# Substitutions at the interface of a nanobody and a universal stress protein

The starting design was a 121-residue nanobody (VHH) modelled against a protein from Neoheterodontei annotated as "universal stress protein in QAH/OAS sulfhydrylase 3'region-like".

Target sequence: MATPEEKRIVVIATDGSDHSDYAFDYYLQHVRKENDSVCLVNVPESYDLTLASPATVDSIVKDLKKKLKIIEDKSAKKIQENKLHGKFRTGQGKPGEVICQLAKEEKADLIVIGTRGLGKIRRTFLGSVSDFVVHHADMPVLVCRQETKGKHDDKEKQQKEKQQKKA

Starting design: QVQLVESGGGVVQPGRSLRLSCAASGFYLTMYNVGWYRQAPGKQRELVASIDFLDDKLNYADSVKGRFTISRDNSKNTMYLQMNSLKPEDTAVYYCAKLNGDGPSGEYNYWGQGTQVTVSS

Predicted starting complex, target first:
Amino acid sequence: MATPEEKRIVVIATDGSDHSDYAFDYYLQHVRKENDSVCLVNVPESYDLTLASPATVDSIVKDLKKKLKIIEDKSAKKIQENKLHGKFRTGQGKPGEVICQLAKEEKADLIVIGTRGLGKIRRTFLGSVSDFVVHHADMPVLVCRQETKGKHDDKEKQQKEKQQKKA
Amino acid sequence: QVQLVESGGGVVQPGRSLRLSCAASGFYLTMYNVGWYRQAPGKQRELVASIDFLDDKLNYADSVKGRFTISRDNSKNTMYLQMNSLKPEDTAVYYCAKLNGDGPSGEYNYWGQGTQVTVSS
């Protein structure tokens, strides 16, 4: 009988943007181990469709499915190009709750999640999704903070790190 | 509030057909993995048929392939199970389900109250 291979399962929350996926790139450069299995996750924001007609709901959902399929295809390409083992997952509901639930289902050893910049420095830039995940996940969470003003602004980076350490 | 209301069950002779309906409220069927499960007396609940959210792929248990058809009418937010060529082993309570994750993992499924299907031998 084959012995269990020691394997780390990493859930990586991706924002689905067309530009850089900072959390994924940070994982590749600084966090990755040889035998990792990754689960790239994107959870769309929920809509309040309480008053929408069925036809309007159907149209919105079709558009959402198209966007999610594009993100799935990009995720599959990233996994293949980087010689990773992994998959893409999504779900419905509040993004932070879904990310934590999917990480639990996957028995993840680590969640890697980024924050979105607001174009200005904010003390609460952690974002509601990453904040929820940090407080509710059953496993370690790595929060990747991306600078939004030039890639080499060390003052802003130091300020964000100080605020994060105090949290 | 999430609600799933199954209907269309009954007592039928072997070889006959039934059509089950599931009216959903509090969520939209097209936004989730959804499907039909059944539970026979003394047995565990098992997947019968499902519709995947992302690509609308239809899935069936081997025991029902070719006899049962799952469908969804998004304008009525209603899901159906057409059951043809019914056999005594299809006797069960049938549940429609909202699945909170990808595929048939089932850990956080939400179920209706069920509708009884009895195929008398």

Residues are numbered sequentially along each chain, not by an antibody scheme. All structures and changes in binding were computed, and none was measured at the bench.

In the binder's CDR1, Y28 lay against target L49 and V57, M31 against target L49 and V61, and Y32 against target Q92. In CDR2, F53 and L54 covered target K65 and L68, while D56 formed a salt bridge with that lysine. In CDR3, D102 paired with target R89, and Y108 rested on target Q101. This design was the first parent sequence, and a variant took over that role only by outranking it.

## Design 1: Y28M

By the model's reckoning, the Y28M variant was a weaker binder than the parent sequence. The tyrosine had covered target L49 and V57, whereas the variant could not be placed reliably. A flexible methionine may be a poor replacement for a broad ring on this hydrophobic patch.

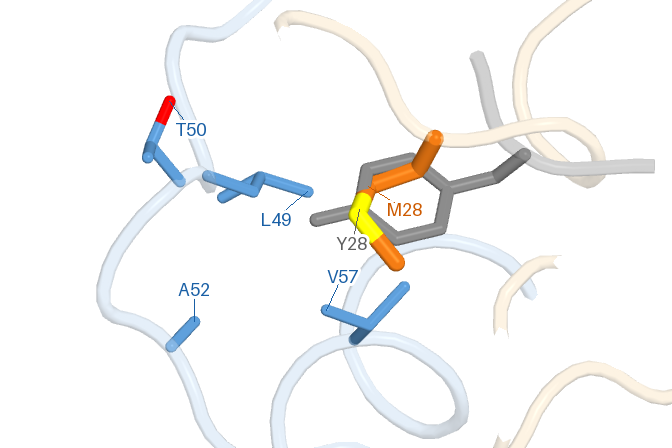
Y28M, with the old side chain in gray, the new one in orange, and target L49, T50, A52 and V57 in blue. Here and below, any dashes link polar atoms that lie close in one sampled model; the description keeps to bonds found in a majority of the models.

## Design 2: M31S

Introduced into this binder, M31S was a predicted setback for binding. The methionine had reached target L49 and V61, and no dependable pose emerged without it. Serine is probably too short and polar for those aliphatic side chains.

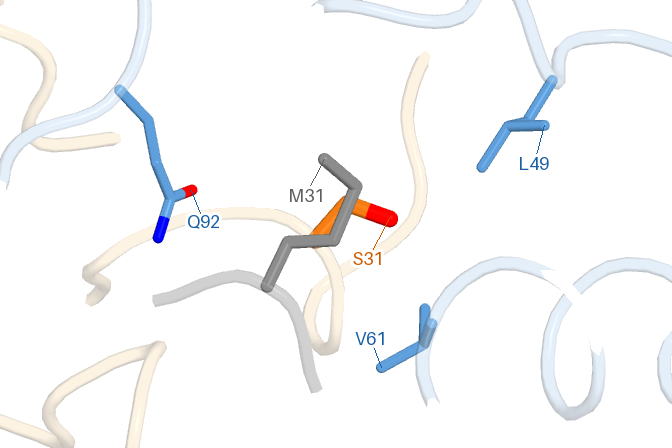
M31S beside target L49, V61 and Q92.

## Design 3: Y28E and Y32L

With Y28E and Y32L, the complex was predicted to form less readily. The rings that had met target L49, V57 and Q92 were gone, and the pose became uncertain. A carboxylate would plausibly suit the hydrophobic patch badly, though either substitution could have been responsible.

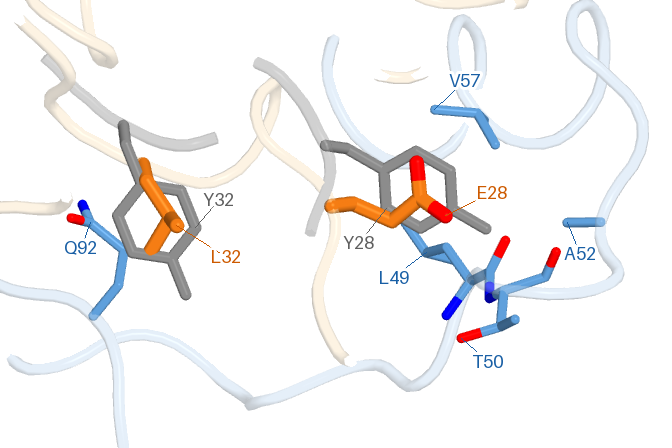
Y28E and Y32L with target L49, V57 and Q92.

## Design 4: G101T

Following G101T, affinity for the target was expected to increase. The CDR3 glycine had made no consistent contact, but threonine nestled against target Q101, L102 and E105 and hydrogen-bonded to E105. Its methyl and hydroxyl groups seem to match this partly nonpolar, partly polar site. The backbones of binder M31 and N100 also gained hydrogen bonds to target Q92. This design became the parent sequence.

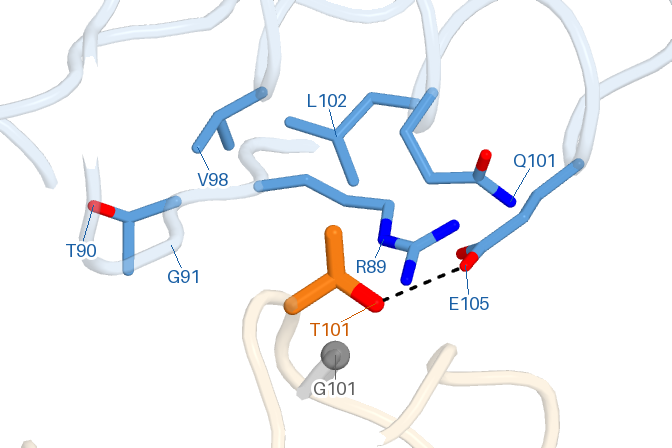
G101T among target V98, Q101, L102 and E105.

## Design 5: N100H and T101Y

The model rated the variant with N100H and T101Y a weaker binder than the parent sequence. Both new residues only grazed the target, giving up the backbone hydrogen bond to Q92 and the hydrogen bond to E105. The pose shifted, and binder D102 lost its salt bridge with target R89. The rings may have been too bulky for this stretch of CDR3.

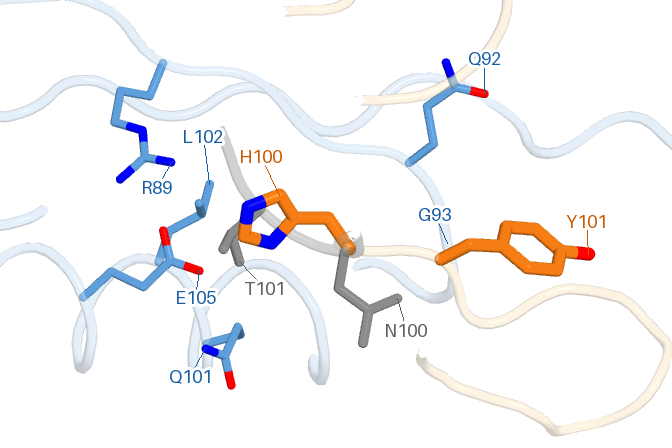
N100H and T101Y near target R89, Q92 and E105, with the old binder laid onto the new pose.

## Design 6: Y32G and F53Y

Together, Y32G and F53Y were a large setback for predicted binding. Binder Y32 had leaned on target Q92, and F53 on target V61, L64, K65, L68 and Q92. The variant had no trustworthy pose. Losing one ring, or pushing a hydroxyl into the other's largely nonpolar surroundings, could explain this.

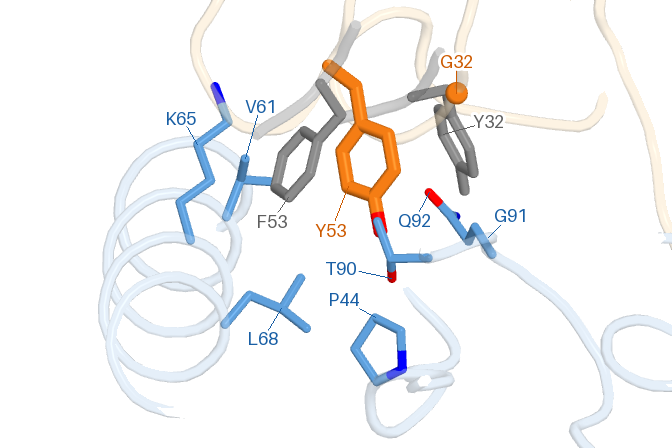
Y32G and F53Y with target V61, K65, L68 and Q92.

## Design 7: D102Y

Upon D102Y, the modelled complex formed less readily. The aspartate had held target R89 by a salt bridge and hydrogen-bonded to the backbone of target T90. Tyrosine merely brushed R89, and the binder shifted, bringing its T30 onto target V61 and K65 but loosening its M31 and F53. A compact negative side chain appears to help anchor CDR3.

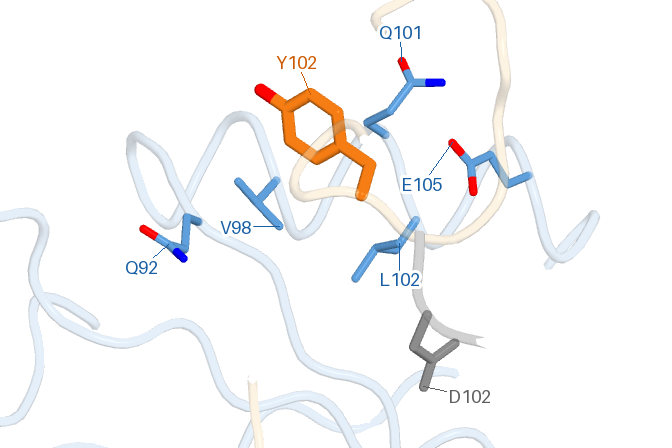
D102Y near target Q92, V98 and Q101, with the old binder laid onto the new pose.

## Design 8: G26N and L54W

With G26N and L54W, affinity was expected to fall sharply. Binder G26 had only skimmed target T50, while L54 had fitted along a target helix at K65, L68, K69 and E72. The variant's placement was unreliable. Tryptophan may have crowded the helix, or CDR1 may have needed glycine's flexibility.

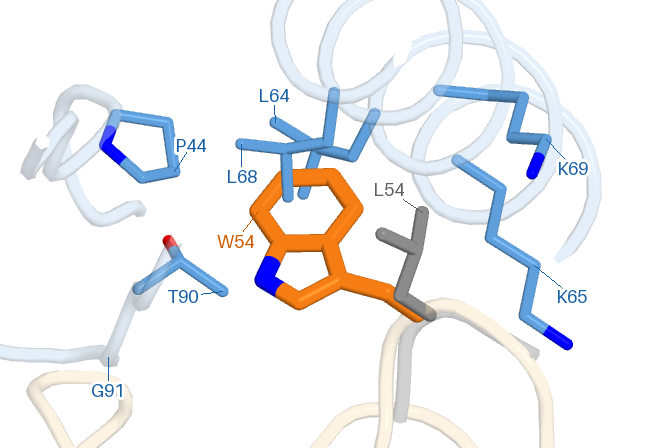
L54W near target K65, L68 and K69, with the variant laid onto the earlier design's pose.

## Design 9: T101S and D102R

As modelled, the variant carrying T101S and D102R bound more weakly than the parent sequence. Serine kept the hydrogen bond to target E105 but lacked threonine's packing. Arginine made only glancing contact with target R89 and E105, bringing a like charge to the former salt bridge. A new salt bridge between binder E107 and target K104 apparently did not compensate.

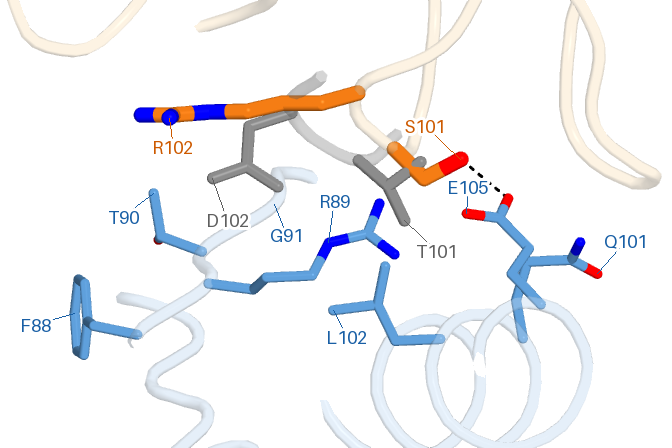
T101S and D102R with target R89, T90, L102 and E105.

## Design 10: D102Y and S105D

In this binder, D102Y with S105D was computed to hinder binding. This time the tyrosine settled against target G91, V98 and Q101 and kept a backbone hydrogen bond to target R89, but the salt bridge was again absent. Binder position 105 lost its faint contact with target R89 and E105. The new packing seemingly could not make up for these losses.

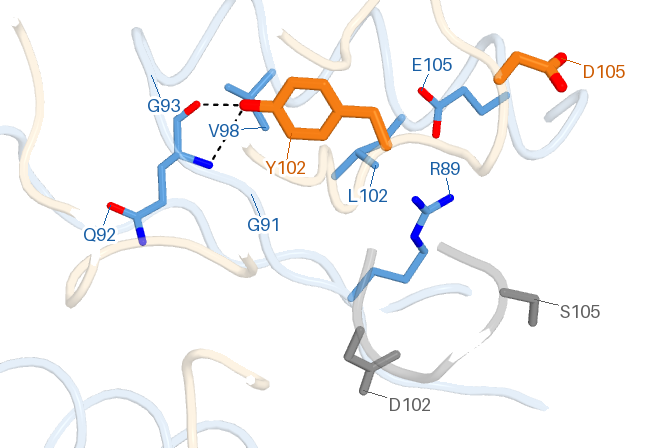
D102Y and S105D near target R89, G91, V98 and E105, with the old binder laid onto the new pose.

## Design 11: T30S and N100L

After T30S and N100L, the complex was predicted to form more readily. Binder position 30 stayed at the fringe, near target V61. Leucine preserved the backbone hydrogen bond with target Q92 and added packing against target E97 and V98. That nonpolar contact is a plausible cause, although neither substitution was tested alone. Both passed into the parent sequence.

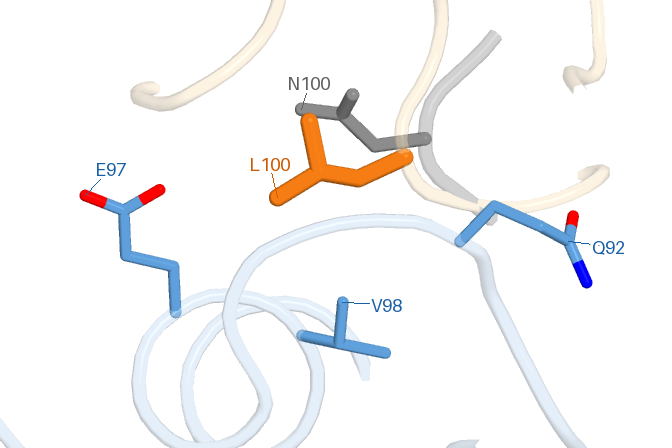
N100L with target Q92, E97 and V98.

## Design 12: T101G

With T101G, affinity for the target was expected to decrease. Threonine had lain against target Q101 and L102 and hydrogen-bonded to E105, whereas glycine scarcely reached the surface. This reversal of design 4 supported a role for the threonine side chain in the newer parent sequence too.

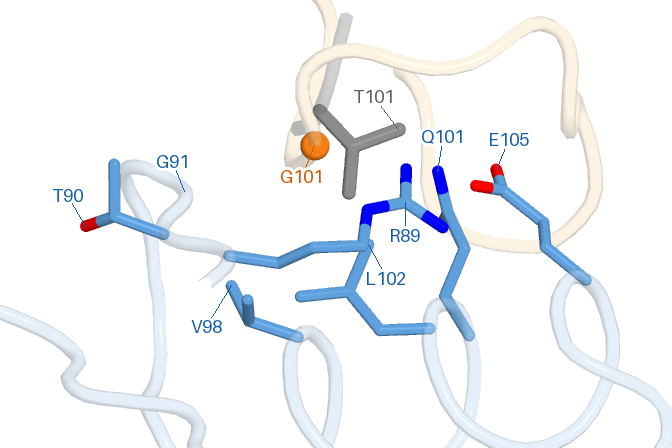
T101G among target T90, G91, Q101, L102 and E105.

## Design 13: Y28I and D102W

By the model's estimate, the variant with Y28I and D102W was a far weaker binder than the parent sequence. Binder Y28 had covered target L49 and V57 and hydrogen-bonded to the backbone of target A52, while D102 had paired with target R89. No convincing pose remained, perhaps because anchors in CDR1 and CDR3 were removed at once.

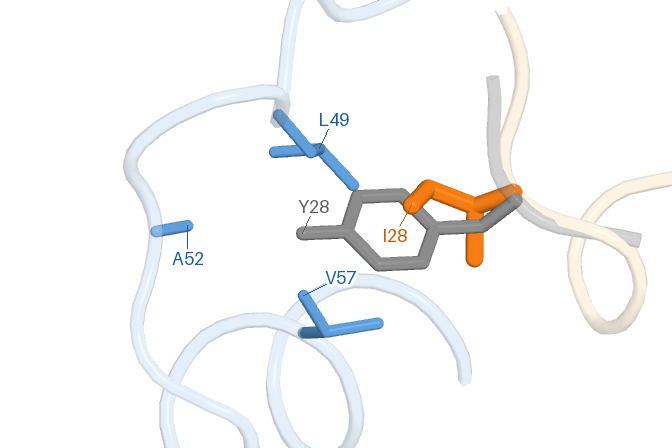
Y28I beside target L49, A52 and V57.

## Design 14: F53I and D56I

Introduced together, F53I and D56I were a severe blow to predicted binding. The phenylalanine had spanned target L64, K65 and Q92, but isoleucine reached only L64. Binder I56 could not keep the salt bridge with target K65, which passed to binder D55. The smaller packing surface, the lost charge or both may account for the drop.

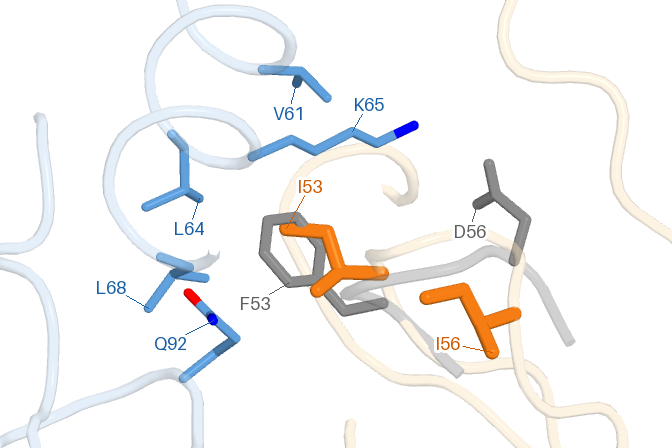
F53I and D56I with target L64, K65 and Q92.

## Design 15: S30T and P104Y

With S30T and P104Y, the computed complex formed less readily. Binder position 30 remained marginal to target V57 and V61, and position 104 had no stable contact before or after. Elsewhere, binder S105 gained a hydrogen bond to target E105, and binder R72 came near the like charge of target K65. Contacts at the substituted positions did not explain the result.

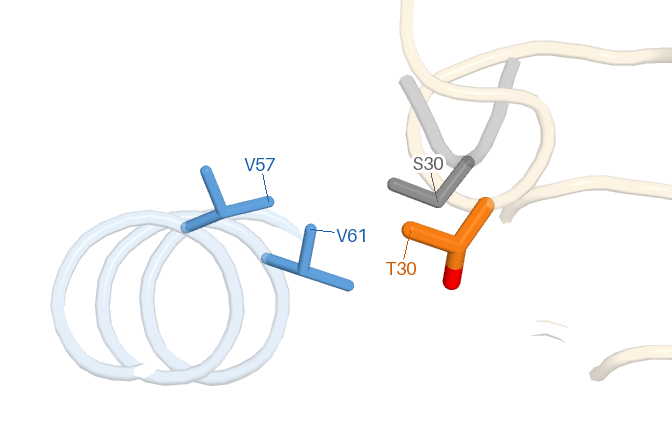
S30T beside target V57 and V61.

## Design 16: D52R and Y108G

Following D52R and Y108G, affinity was expected to rise. Binder position 52, in CDR2, made no lasting contact with either side chain, and glycine gave up Y108's packing against target E97 and F132. The contacts therefore did not explain the gain, and neither substitution could be credited alone. Both were kept.

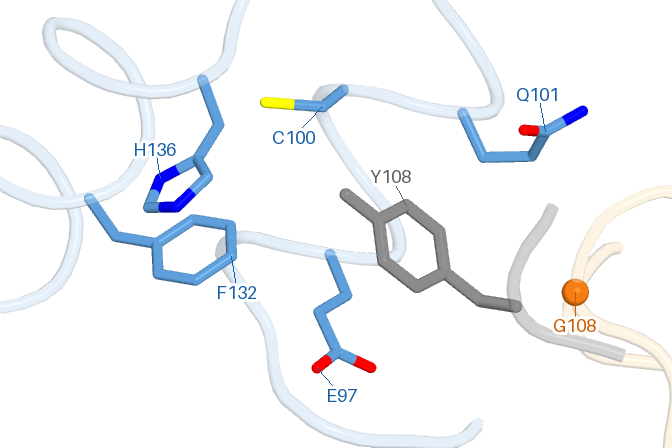
Y108G with target E97, Q101 and F132.

## The final design and what the target favors

Design 16 was the best overall, with predicted binding far better than that of the start. It carried T30S, D52R, N100L, G101T and Y108G.

Final design: QVQLVESGGGVVQPGRSLRLSCAASGFYLSMYNVGWYRQAPGKQRELVASIRFLDDKLNYADSVKGRFTISRDNSKNTMYLQMNSLKPEDTAVYYCAKLLTDGPSGEGNYWGQGTQVTVSS

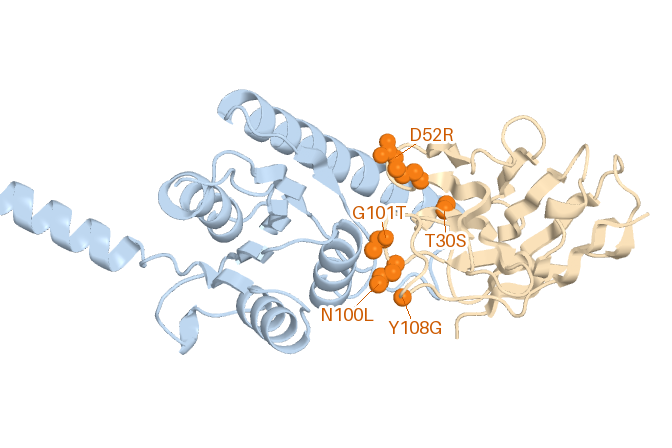
The whole final complex, with the target in pale blue, the binder in pale orange, and side chains that differ from the start as orange spheres.

In CDR1, the predictions favored large side chains over the target's hydrophobic patch: binder Y28 on L49 and V57, and binder M31 on L49, I60 and V61. The ring of binder Y32 lay on target Q92. In CDR2, they favored aromatic F53 and aliphatic L54 along the target helix from L64 to K69, with acidic D56 opposite target K65. Positions 32, 53, 54 and 56 were only changed in paired substitutions, so their individual needs are less certain.

In CDR3, the favored arrangement was nonpolar L100 against target V98, small, hydroxyl-bearing T101 at target L102 and E105, and acidic D102 engaging target R89 and T90. Binder S105 and E107 added polar links to the target helix from Q101 to E105.

The predictions argued against replacing binder Y28, shrinking M31 to serine, removing the side chain of T101, or exchanging D102 for an aromatic or positive residue. The largest predicted losses came from paired substitutions that altered Y28, F53 or L54.